# A nanobody against a DUF1659 domain-containing protein

The starting design is a 112-residue nanobody that adopts no reliable modelled position on its target, a DUF1659 domain-containing protein from Sphingomonadales. All structures here are computed, and so is every verdict on whether a swap strengthens, weakens or maintains binding.

Target, possibly one domain of the protein: MSELSFKIGAFNAETRAVSVTFTSGEIVHKRDVNAVLKADGSYDKTATKARVEEVAMGVAHKIDAGVITAAPADPAPSDD

Starting nanobody: EVQLVESGGGLVQAGGSLRLSCVASGIAIRDRNMAWYRQPPGNERDWVATISGGWLIYADSVKGRFTVSRDNAKNTLYLQMNSLEPEDTATYYCWDFGLNIWGQGTLVTVSS

Here is the predicted structure of the unmutated complex.
Amino acid sequence: MSELSFKIGAFNAETRAVSVTFTSGEIVHKRDVNAVLKADGSYDKTATKARVEEVAMGVAHKIDAGVITAAPADPAPSDD
Amino acid sequence: EVQLVESGGGLVQAGGSLRLSCVASGIAIRDRNMAWYRQPPGNERDWVATISGGWLIYADSVKGRFTVSRDNAKNTLYLQMNSLEPEDTATYYCWDFGLNIWGQGTLVTVSS
């Protein structure tokens, strides 16, 4: 069995998103996820976490497919 | 009729352990995407952990303390909870993504 966890960062009211860090062993994958808002426009933490859970299942599948990989420990400058 | 029935909750002191069970009937749980949620008193239901396609996915707050497992022969999903904290006090629910169903819940109370 493989394990994945994530940490939801602060809500950014300008972008209406949260930053999310996904971790599985040496793999660290960061991305913004659009937040879920309540009817009055305030941040819905519970619904946003549920959305991030759905994103996490997609991240796990991308790791299996080799699309998301571990970053090198000392990344070399890219010549491309 | 498909049912999920949670059990194993109770009163435990901080630092203690419990194992919750979710017994499914009317459907085989093998290879299904399933999750544990919890609802603290007076609060909304909150995601805890998911099992999907050979993956275990945990909320950051429970990583390293909680473990999900599945026994296909017993048609049962488990949540092993270690190093319990008062903040883990909640009614715990088992949930199936494909059917959008969960059980009646089992209450876990963690005292300091």
């Amino acid at each position: 069995m493989s394990e994945l966890s994530f940490k939801i960062g602060a809500f950014n009211a300008e972008t209406r998103a949260v930053s999310v860090t996904f971790t599985s062993g040496e793999i660290v994958h960061k991305r913004d996820v659009n937040a879920v808002l309540k009817a009055d426009g305030s941040y819905d933490k519970t619904a946003t976490k549920a959305r991030v859970e759905e994103v996490a299942m997609g991240v796990a599948h991308k790791i299996d497919a080799g699309v998301i990989t571990a970053a090198p420990a000392d990344p070399a400058p890219s010549d491309d | 009729e498909v049912q999920l029935v949670e059990s194993g909750g109770g009163l435990v002191q901080a630092g203690g352990s419990l194992r919750l069970s979710c017994v499914a009937s009317g459907i085989a749980i093998r290879d299904r995407n399933m999750a544990w949620y919890r609802q603290p008193p007076g609060n909304e239901r909150d995601w805890v952990a998911t099992i999907s396609g050979g993956w275990l996915i945990y909320a950051d707050s429970v990583k390293g303390r909680f473990t999900v497992s599945r026994d296909n022969a017993k048609n049962t999903l488990y949540l092993q909870m270690n190093s319990l904290e008062p903040e883990d006090t909640a009614t715990y629910y088992c949930w199936d993504f494909g059917l959008n169903i969960w059980g009646q819940g089992t209450l876990v109370t963690v005292s300091s």

Residues are numbered sequentially along each chain, not by an antibody scheme. Every swap is made in the nanobody, on the running best.

Round 1. A59->P, in CDR2, outperforms the starting design by a wide margin in silico and becomes the running best. The nanobody now has a defined pose, with P59 resting against the target's strand residue F6 and helix residue K49. Proline offers a compact nonpolar ring and restricts the backbone, and either property may help CDR2 settle here.

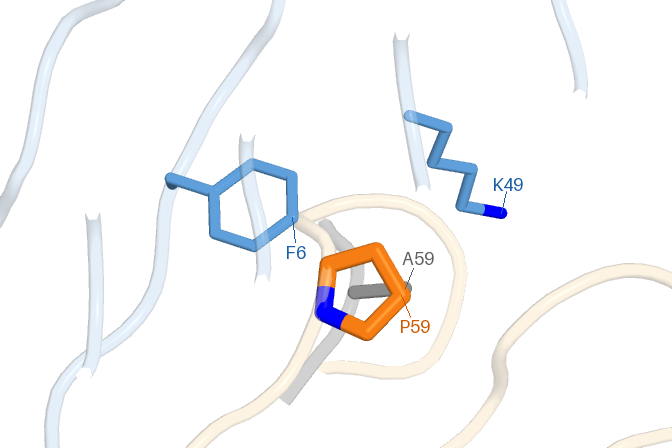
A59->P beside target F6 and K49, with the old side chain gray, the new one orange and target residues blue. Dashes in these pictures mark polar contacts in a single prediction; only those that persist from model to model count as bonds in the text.

Round 2. With F97->R in CDR3, the design far outperforms the running best in silico, and the swap is kept. Phenylalanine lay against the target's E53 and M57. Arginine retains the M57 contact and adds a salt bridge to E53. That pairing apparently outweighs the loss of hydrogen bonds from nanobody Y37 and W47 to E53, and of nanobody S52's contact with M57.

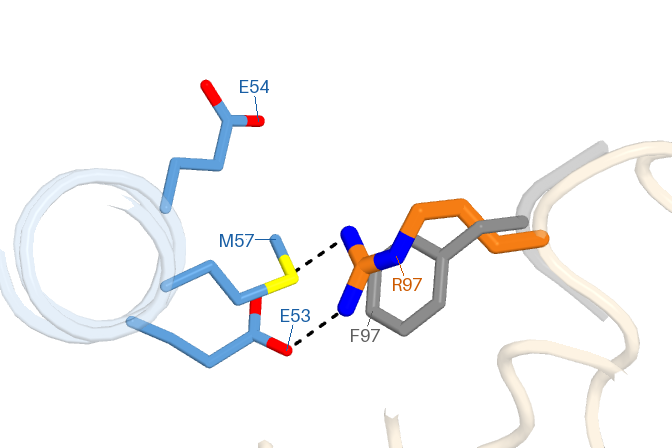
F97->R with target E53, E54 and M57.

Round 3. R97->P underperforms badly in silico. Proline makes no lasting contact with the target, giving up both the salt bridge to E53 and the packing on M57. Nanobody W47 regains its hydrogen bond to E53 and I57 reaches target L4, but these seem a poor exchange for arginine's reach and charge.

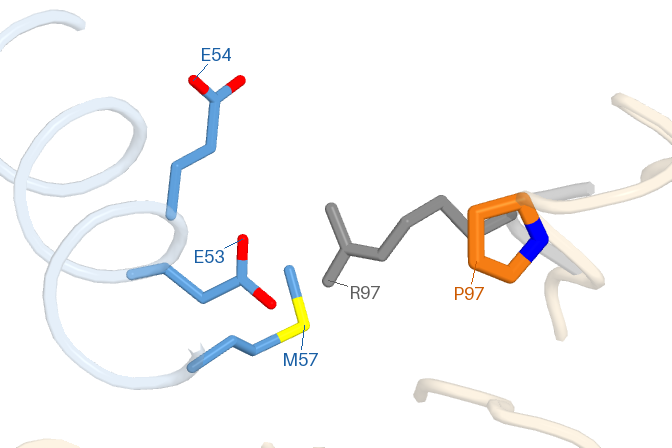
R97->P with target E53, E54 and M57.

Round 4. I57->V, in CDR2, underperforms the running best in silico. Isoleucine sits against A56 and M57 of the target helix, whereas valine touches only L4 on the target strand. Nanobody R97 also loses contact with M57. One carbon shorter, valine probably fills the space between strand and helix less well.

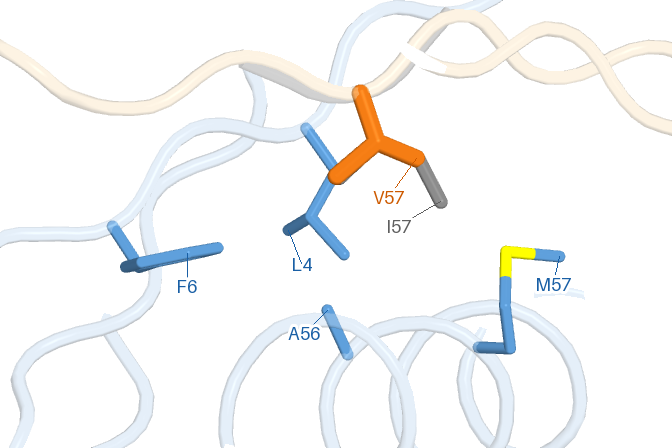
I57->V with target L4, F6, A56 and M57.

Round 5. The CDR2 swap L56->I performs about level with the running best in silico and is not adopted. Both residues form backbone hydrogen bonds with target S2 and L4 and lie against M1, though isoleucine drops the contact with E3. Elsewhere, nanobody I57 gains target F6 while P59 loses K49. The strand pairing survives, and the small changes appear to cancel.

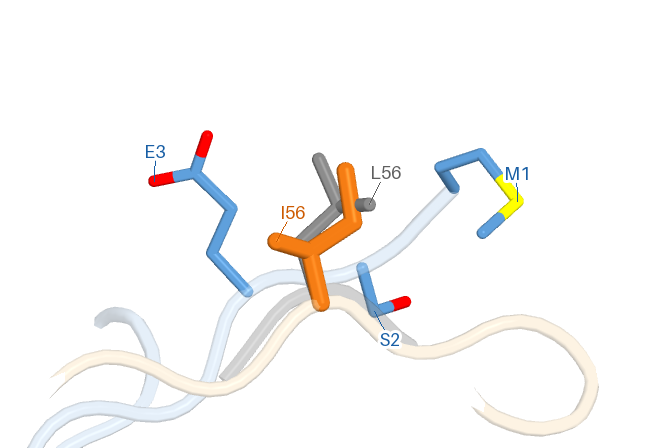
L56->I with target M1, S2 and E3.

Round 6. L56->S underperforms in silico. Serine preserves the backbone pairing with target S2 and L4 and adds a hydrogen bond to the S2 backbone, but leucine's packing on M1 and E3 disappears. The extra polar bond does not seem to replace that nonpolar cover.

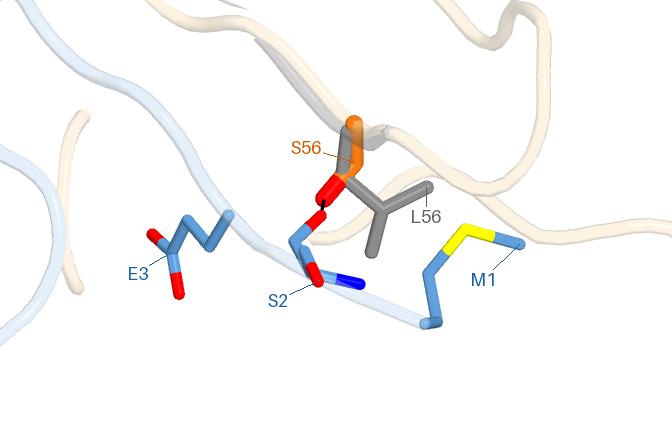
L56->S with target M1, S2 and E3.

Round 7. The design carrying I57->L underperforms the running best in silico. Leucine keeps isoleucine's contacts with target A56 and M57 and adds L4, while framework E44 of the nanobody parts from target T46. The local contacts do not explain the decline. One possibility is that isoleucine's branching near the backbone better suits a strand.

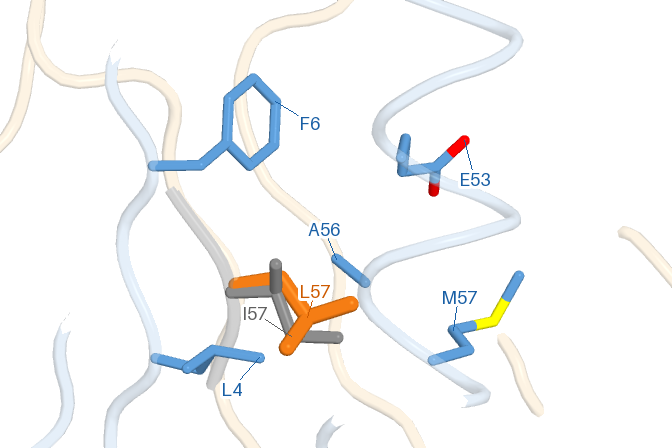
I57->L with target L4, F6, E53, A56 and M57.

Round 8. T50->K, in CDR2, underperforms by a large margin in silico. Threonine hydrogen-bonds to target E53, whereas lysine only grazes E53, E54 and M57. Nanobody R97 loses both its salt bridge and its M57 contact, and I57 leaves target A56, although S52 and I57 pick up other contacts. A second long cation probably disturbs the arginine without forming a good pair of its own.

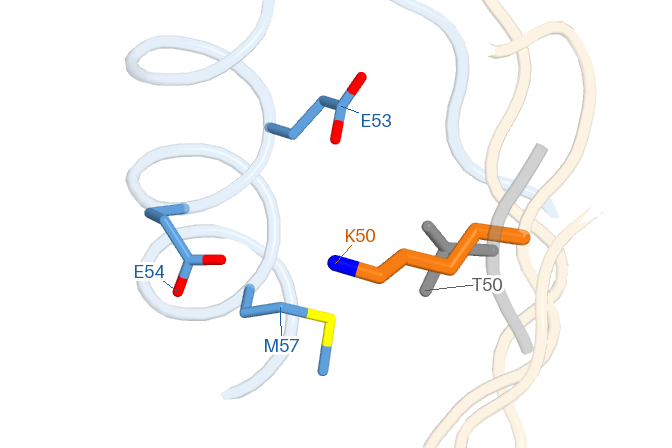
T50->K with target E53, E54 and M57.

Round 9. In silico, I57->F heavily underperforms the running best. The ring touches more of the target than isoleucine does, adding L4 and A60 to A56 and M57, but nanobody R97 comes away from M57. The ring may be too bulky to fit without shifting its neighbours.

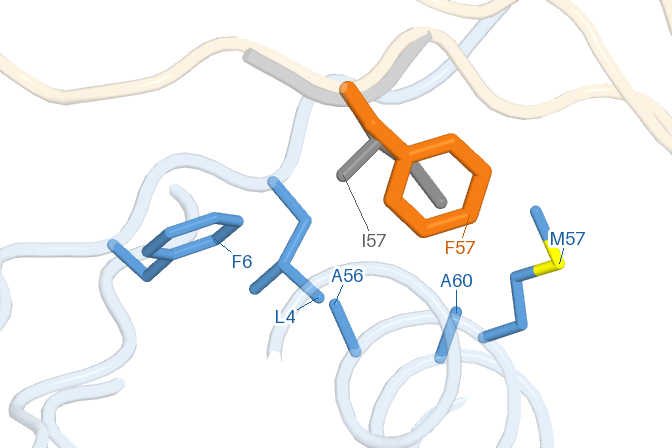
I57->F with target L4, F6, A56, M57 and A60.

Round 10. R97->H underperforms in silico. Histidine still lies against target M57 but forms no salt bridge with E53, and new contacts from nanobody S52 to M57 and from I57 to target L4 do not compensate. Histidine is shorter and mostly uncharged at neutral pH. Together with phenylalanine and proline, it suggests that the charge pair is what sets arginine apart.

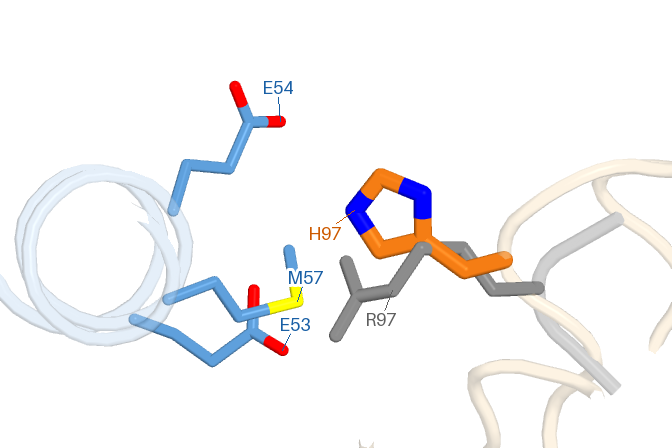
R97->H with target E53, E54 and M57.

Round 11. I57->P greatly underperforms the running best in silico. Where isoleucine lay against target A56 and M57, the variant has no dependable pose at all. Proline lacks an amide hydrogen and resists regular strand geometry, so it probably distorts the segment that pairs with the target.

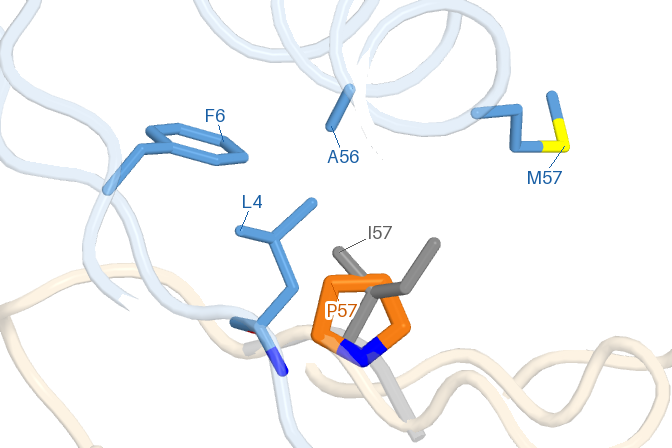
I57->P, with the variant overlaid on the earlier design's pose, beside target L4, F6, A56 and M57.

Round 12. W55->I, in CDR2, underperforms severely in silico. Tryptophan spans target S2, E3, L4 and S24 on the strands and A60, I63 and D64 on the helix, and hydrogen-bonds to D64. Isoleucine reaches only helix residues M57, A60 and H61. Other contacts shift too, with nanobody I51 leaving target M1 and R97 leaving M57. A smaller aliphatic group apparently cannot bridge the site as the indole does.

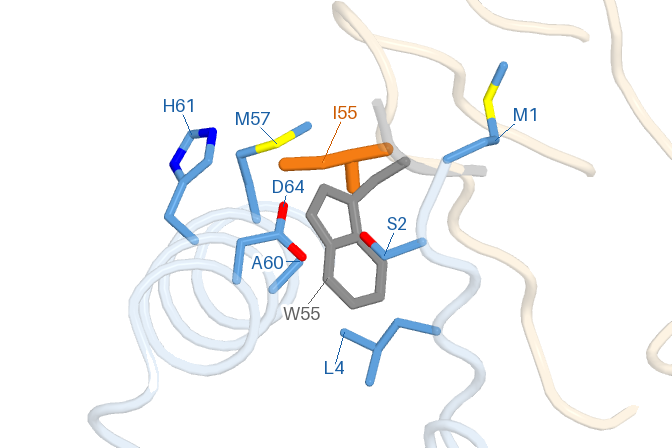
W55->I with target M1, S2, L4, M57, A60, H61 and D64.

Round 13. Y58->H, also in CDR2, underperforms the running best in silico. Histidine keeps tyrosine's backbone hydrogen bonds to target L4 and F6 and its packing on E3. It adds a hydrogen bond to E3 and a contact with S5, while nanobody W47 gains a hydrogen bond to target E53. These gains leave the poorer result unexplained.

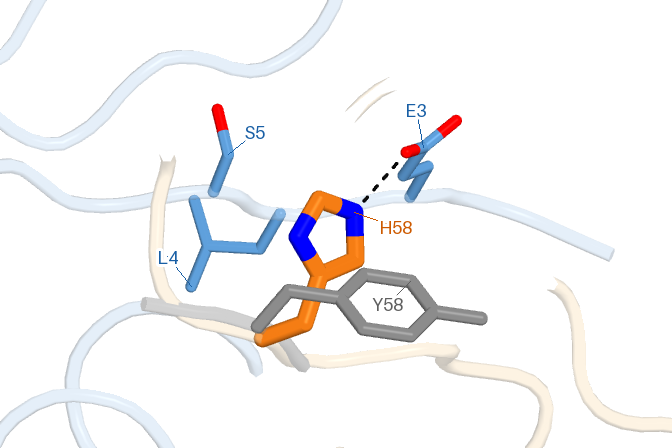
Y58->H with target E3, L4 and S5.

Round 14. G53->P roughly matches the running best in silico, and glycine stays. This CDR2 glycine merely brushes target M1, and proline has no persistent target contact, although nanobody N33 now meets target M57. The position seems peripheral enough to tolerate the change.

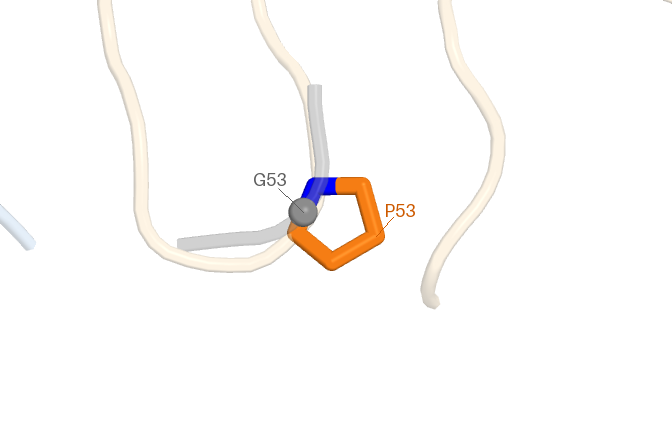
G53->P, with no target residue near enough to be drawn.

Round 15. T50->L outperforms the running best in silico and takes its place. Leucine trades threonine's hydrogen bond to target E53 for packing on M57. Nanobody S52 also meets M57, I57 gains target L4, and W47 hydrogen-bonds to the backbone of target K49. Unlike lysine, leucine leaves the R97 salt bridge intact, and its nonpolar surface plausibly suits the methionine.

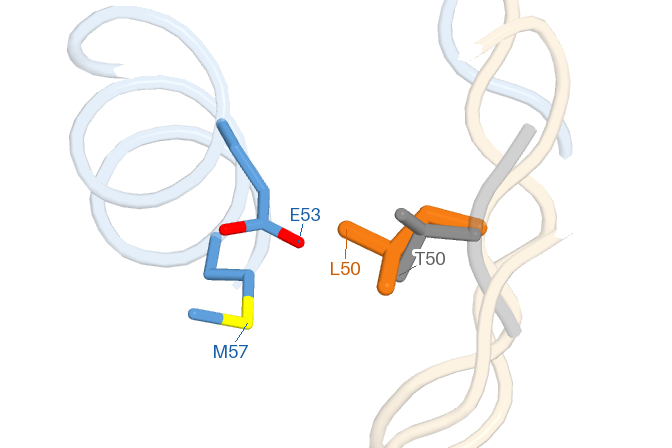
T50->L with target E53 and M57.

Round 16. W55->V underperforms the new running best by a wide margin in silico. Tryptophan's broad contact from target S2 to D64 gives way to a model with no trustworthy pose. As with isoleucine, the likely cause is the loss of the large ring and its hydrogen bond to D64.

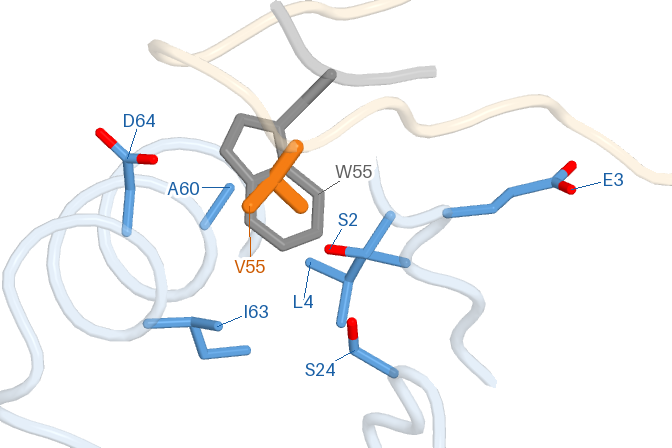
W55->V with target S2, E3, L4, S24, A60, I63 and D64.

Round 17. The CDR3 swap W95->E strongly underperforms in silico. Tryptophan lies against target E53, whereas glutamate holds no stable contact. Nanobody R97 also loses target M57, though Y37 gains a hydrogen bond to E53. Removing a large ring and placing an acid near another acid may both contribute.

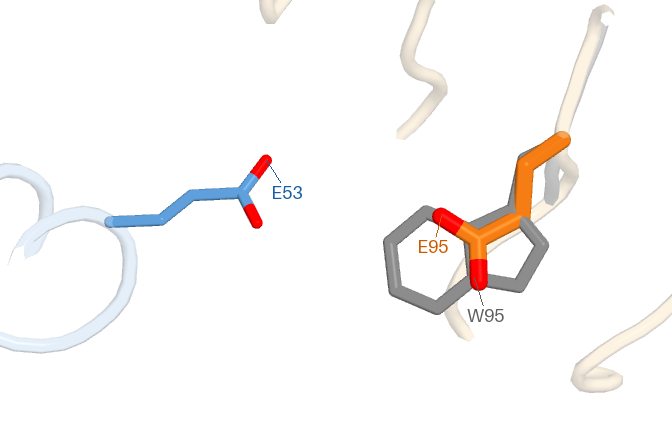
W95->E with target E53.

Round 18. In silico, L56->V underperforms drastically. Leucine's packing on target M1 and E3 and its backbone pairing with S2 and L4 are replaced by an uncertain pose. The severity is hard to explain, since similarly branched isoleucine was tolerated and smaller serine kept a pose, although both were tested before T50->L.

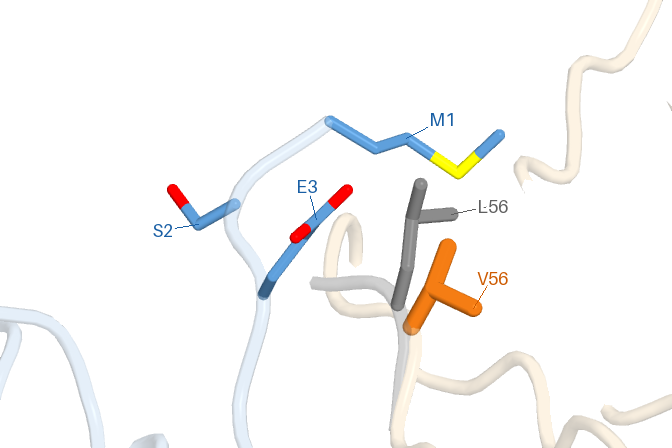
L56->V with target M1, S2 and E3.

Round 19. P59->V falls far behind, underperforming the running best in silico. Proline contacts target F6 and K49, while valine only skims F6. In the framework, D46 loses its packing on K49 and W47 a backbone hydrogen bond to it, while E44 moves away from target D44 and hydrogen-bonds to T46. Since alanine also fares poorly, proline's shape and rigidity probably matter more than nonpolar character alone.

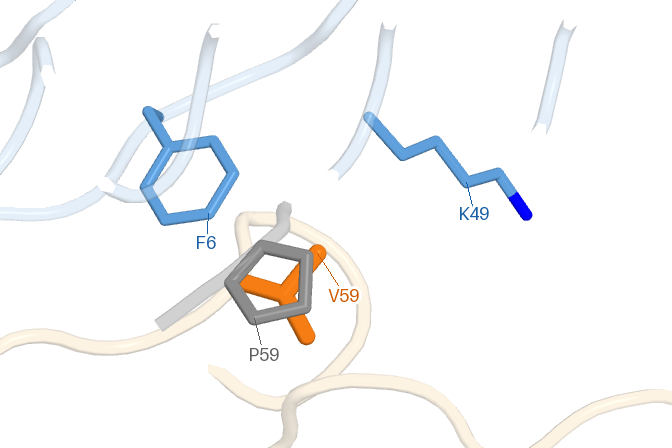
P59->V with target F6 and K49.

The best design overall is that of round 15, carrying A59->P + F97->R + T50->L. It far outperforms the start in silico and has a confidently predicted interface.

Final nanobody: EVQLVESGGGLVQAGGSLRLSCVASGIAIRDRNMAWYRQPPGNERDWVALISGGWLIYPDSVKGRFTVSRDNAKNTLYLQMNSLEPEDTATYYCWDRGLNIWGQGTLVTVSS

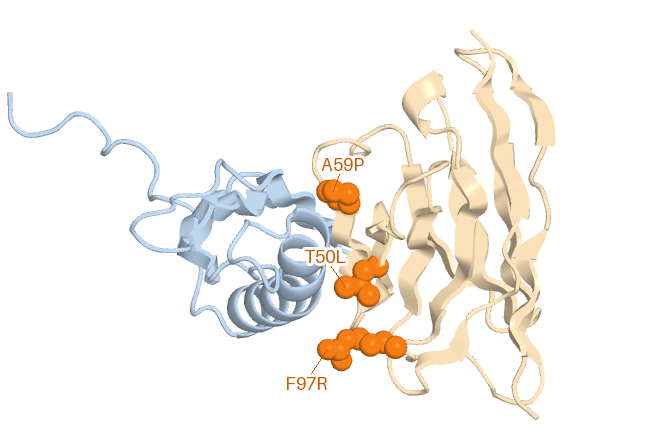
The final complex, with the target pale blue, the nanobody pale orange and the side chains that differ from the start as orange spheres.

The predictions favor a binder that pairs with the target's N-terminal strand while covering the neighbouring helix. Nanobody G54, L56, Y58 and D60 make backbone hydrogen bonds along target S2, L4 and F6. Within this stretch, the models prefer tryptophan at 55, bridging strand and helix and bonding to target D64, and isoleucine at 57, against target L4, F6, A56 and M57. They also prefer leucine or isoleucine at 56, tyrosine over histidine at 58, and proline at 59 against target F6 and K49.

On the helix, the favored arrangement gives target E53 one cationic partner, nanobody R97, with W95 alongside, and gives target M57 nonpolar cover from nanobody L50. Framework D46 and W47 engage target K49, though neither was varied.

The predictions argue against smaller residues at nanobody 55, serine or valine at 56, proline or a change of size or branching at 57, lysine at 50, glutamate at 95, and losing either P59 or R97. Extra contacts alone are a poor guide, as several swaps add them and still lower predicted binding.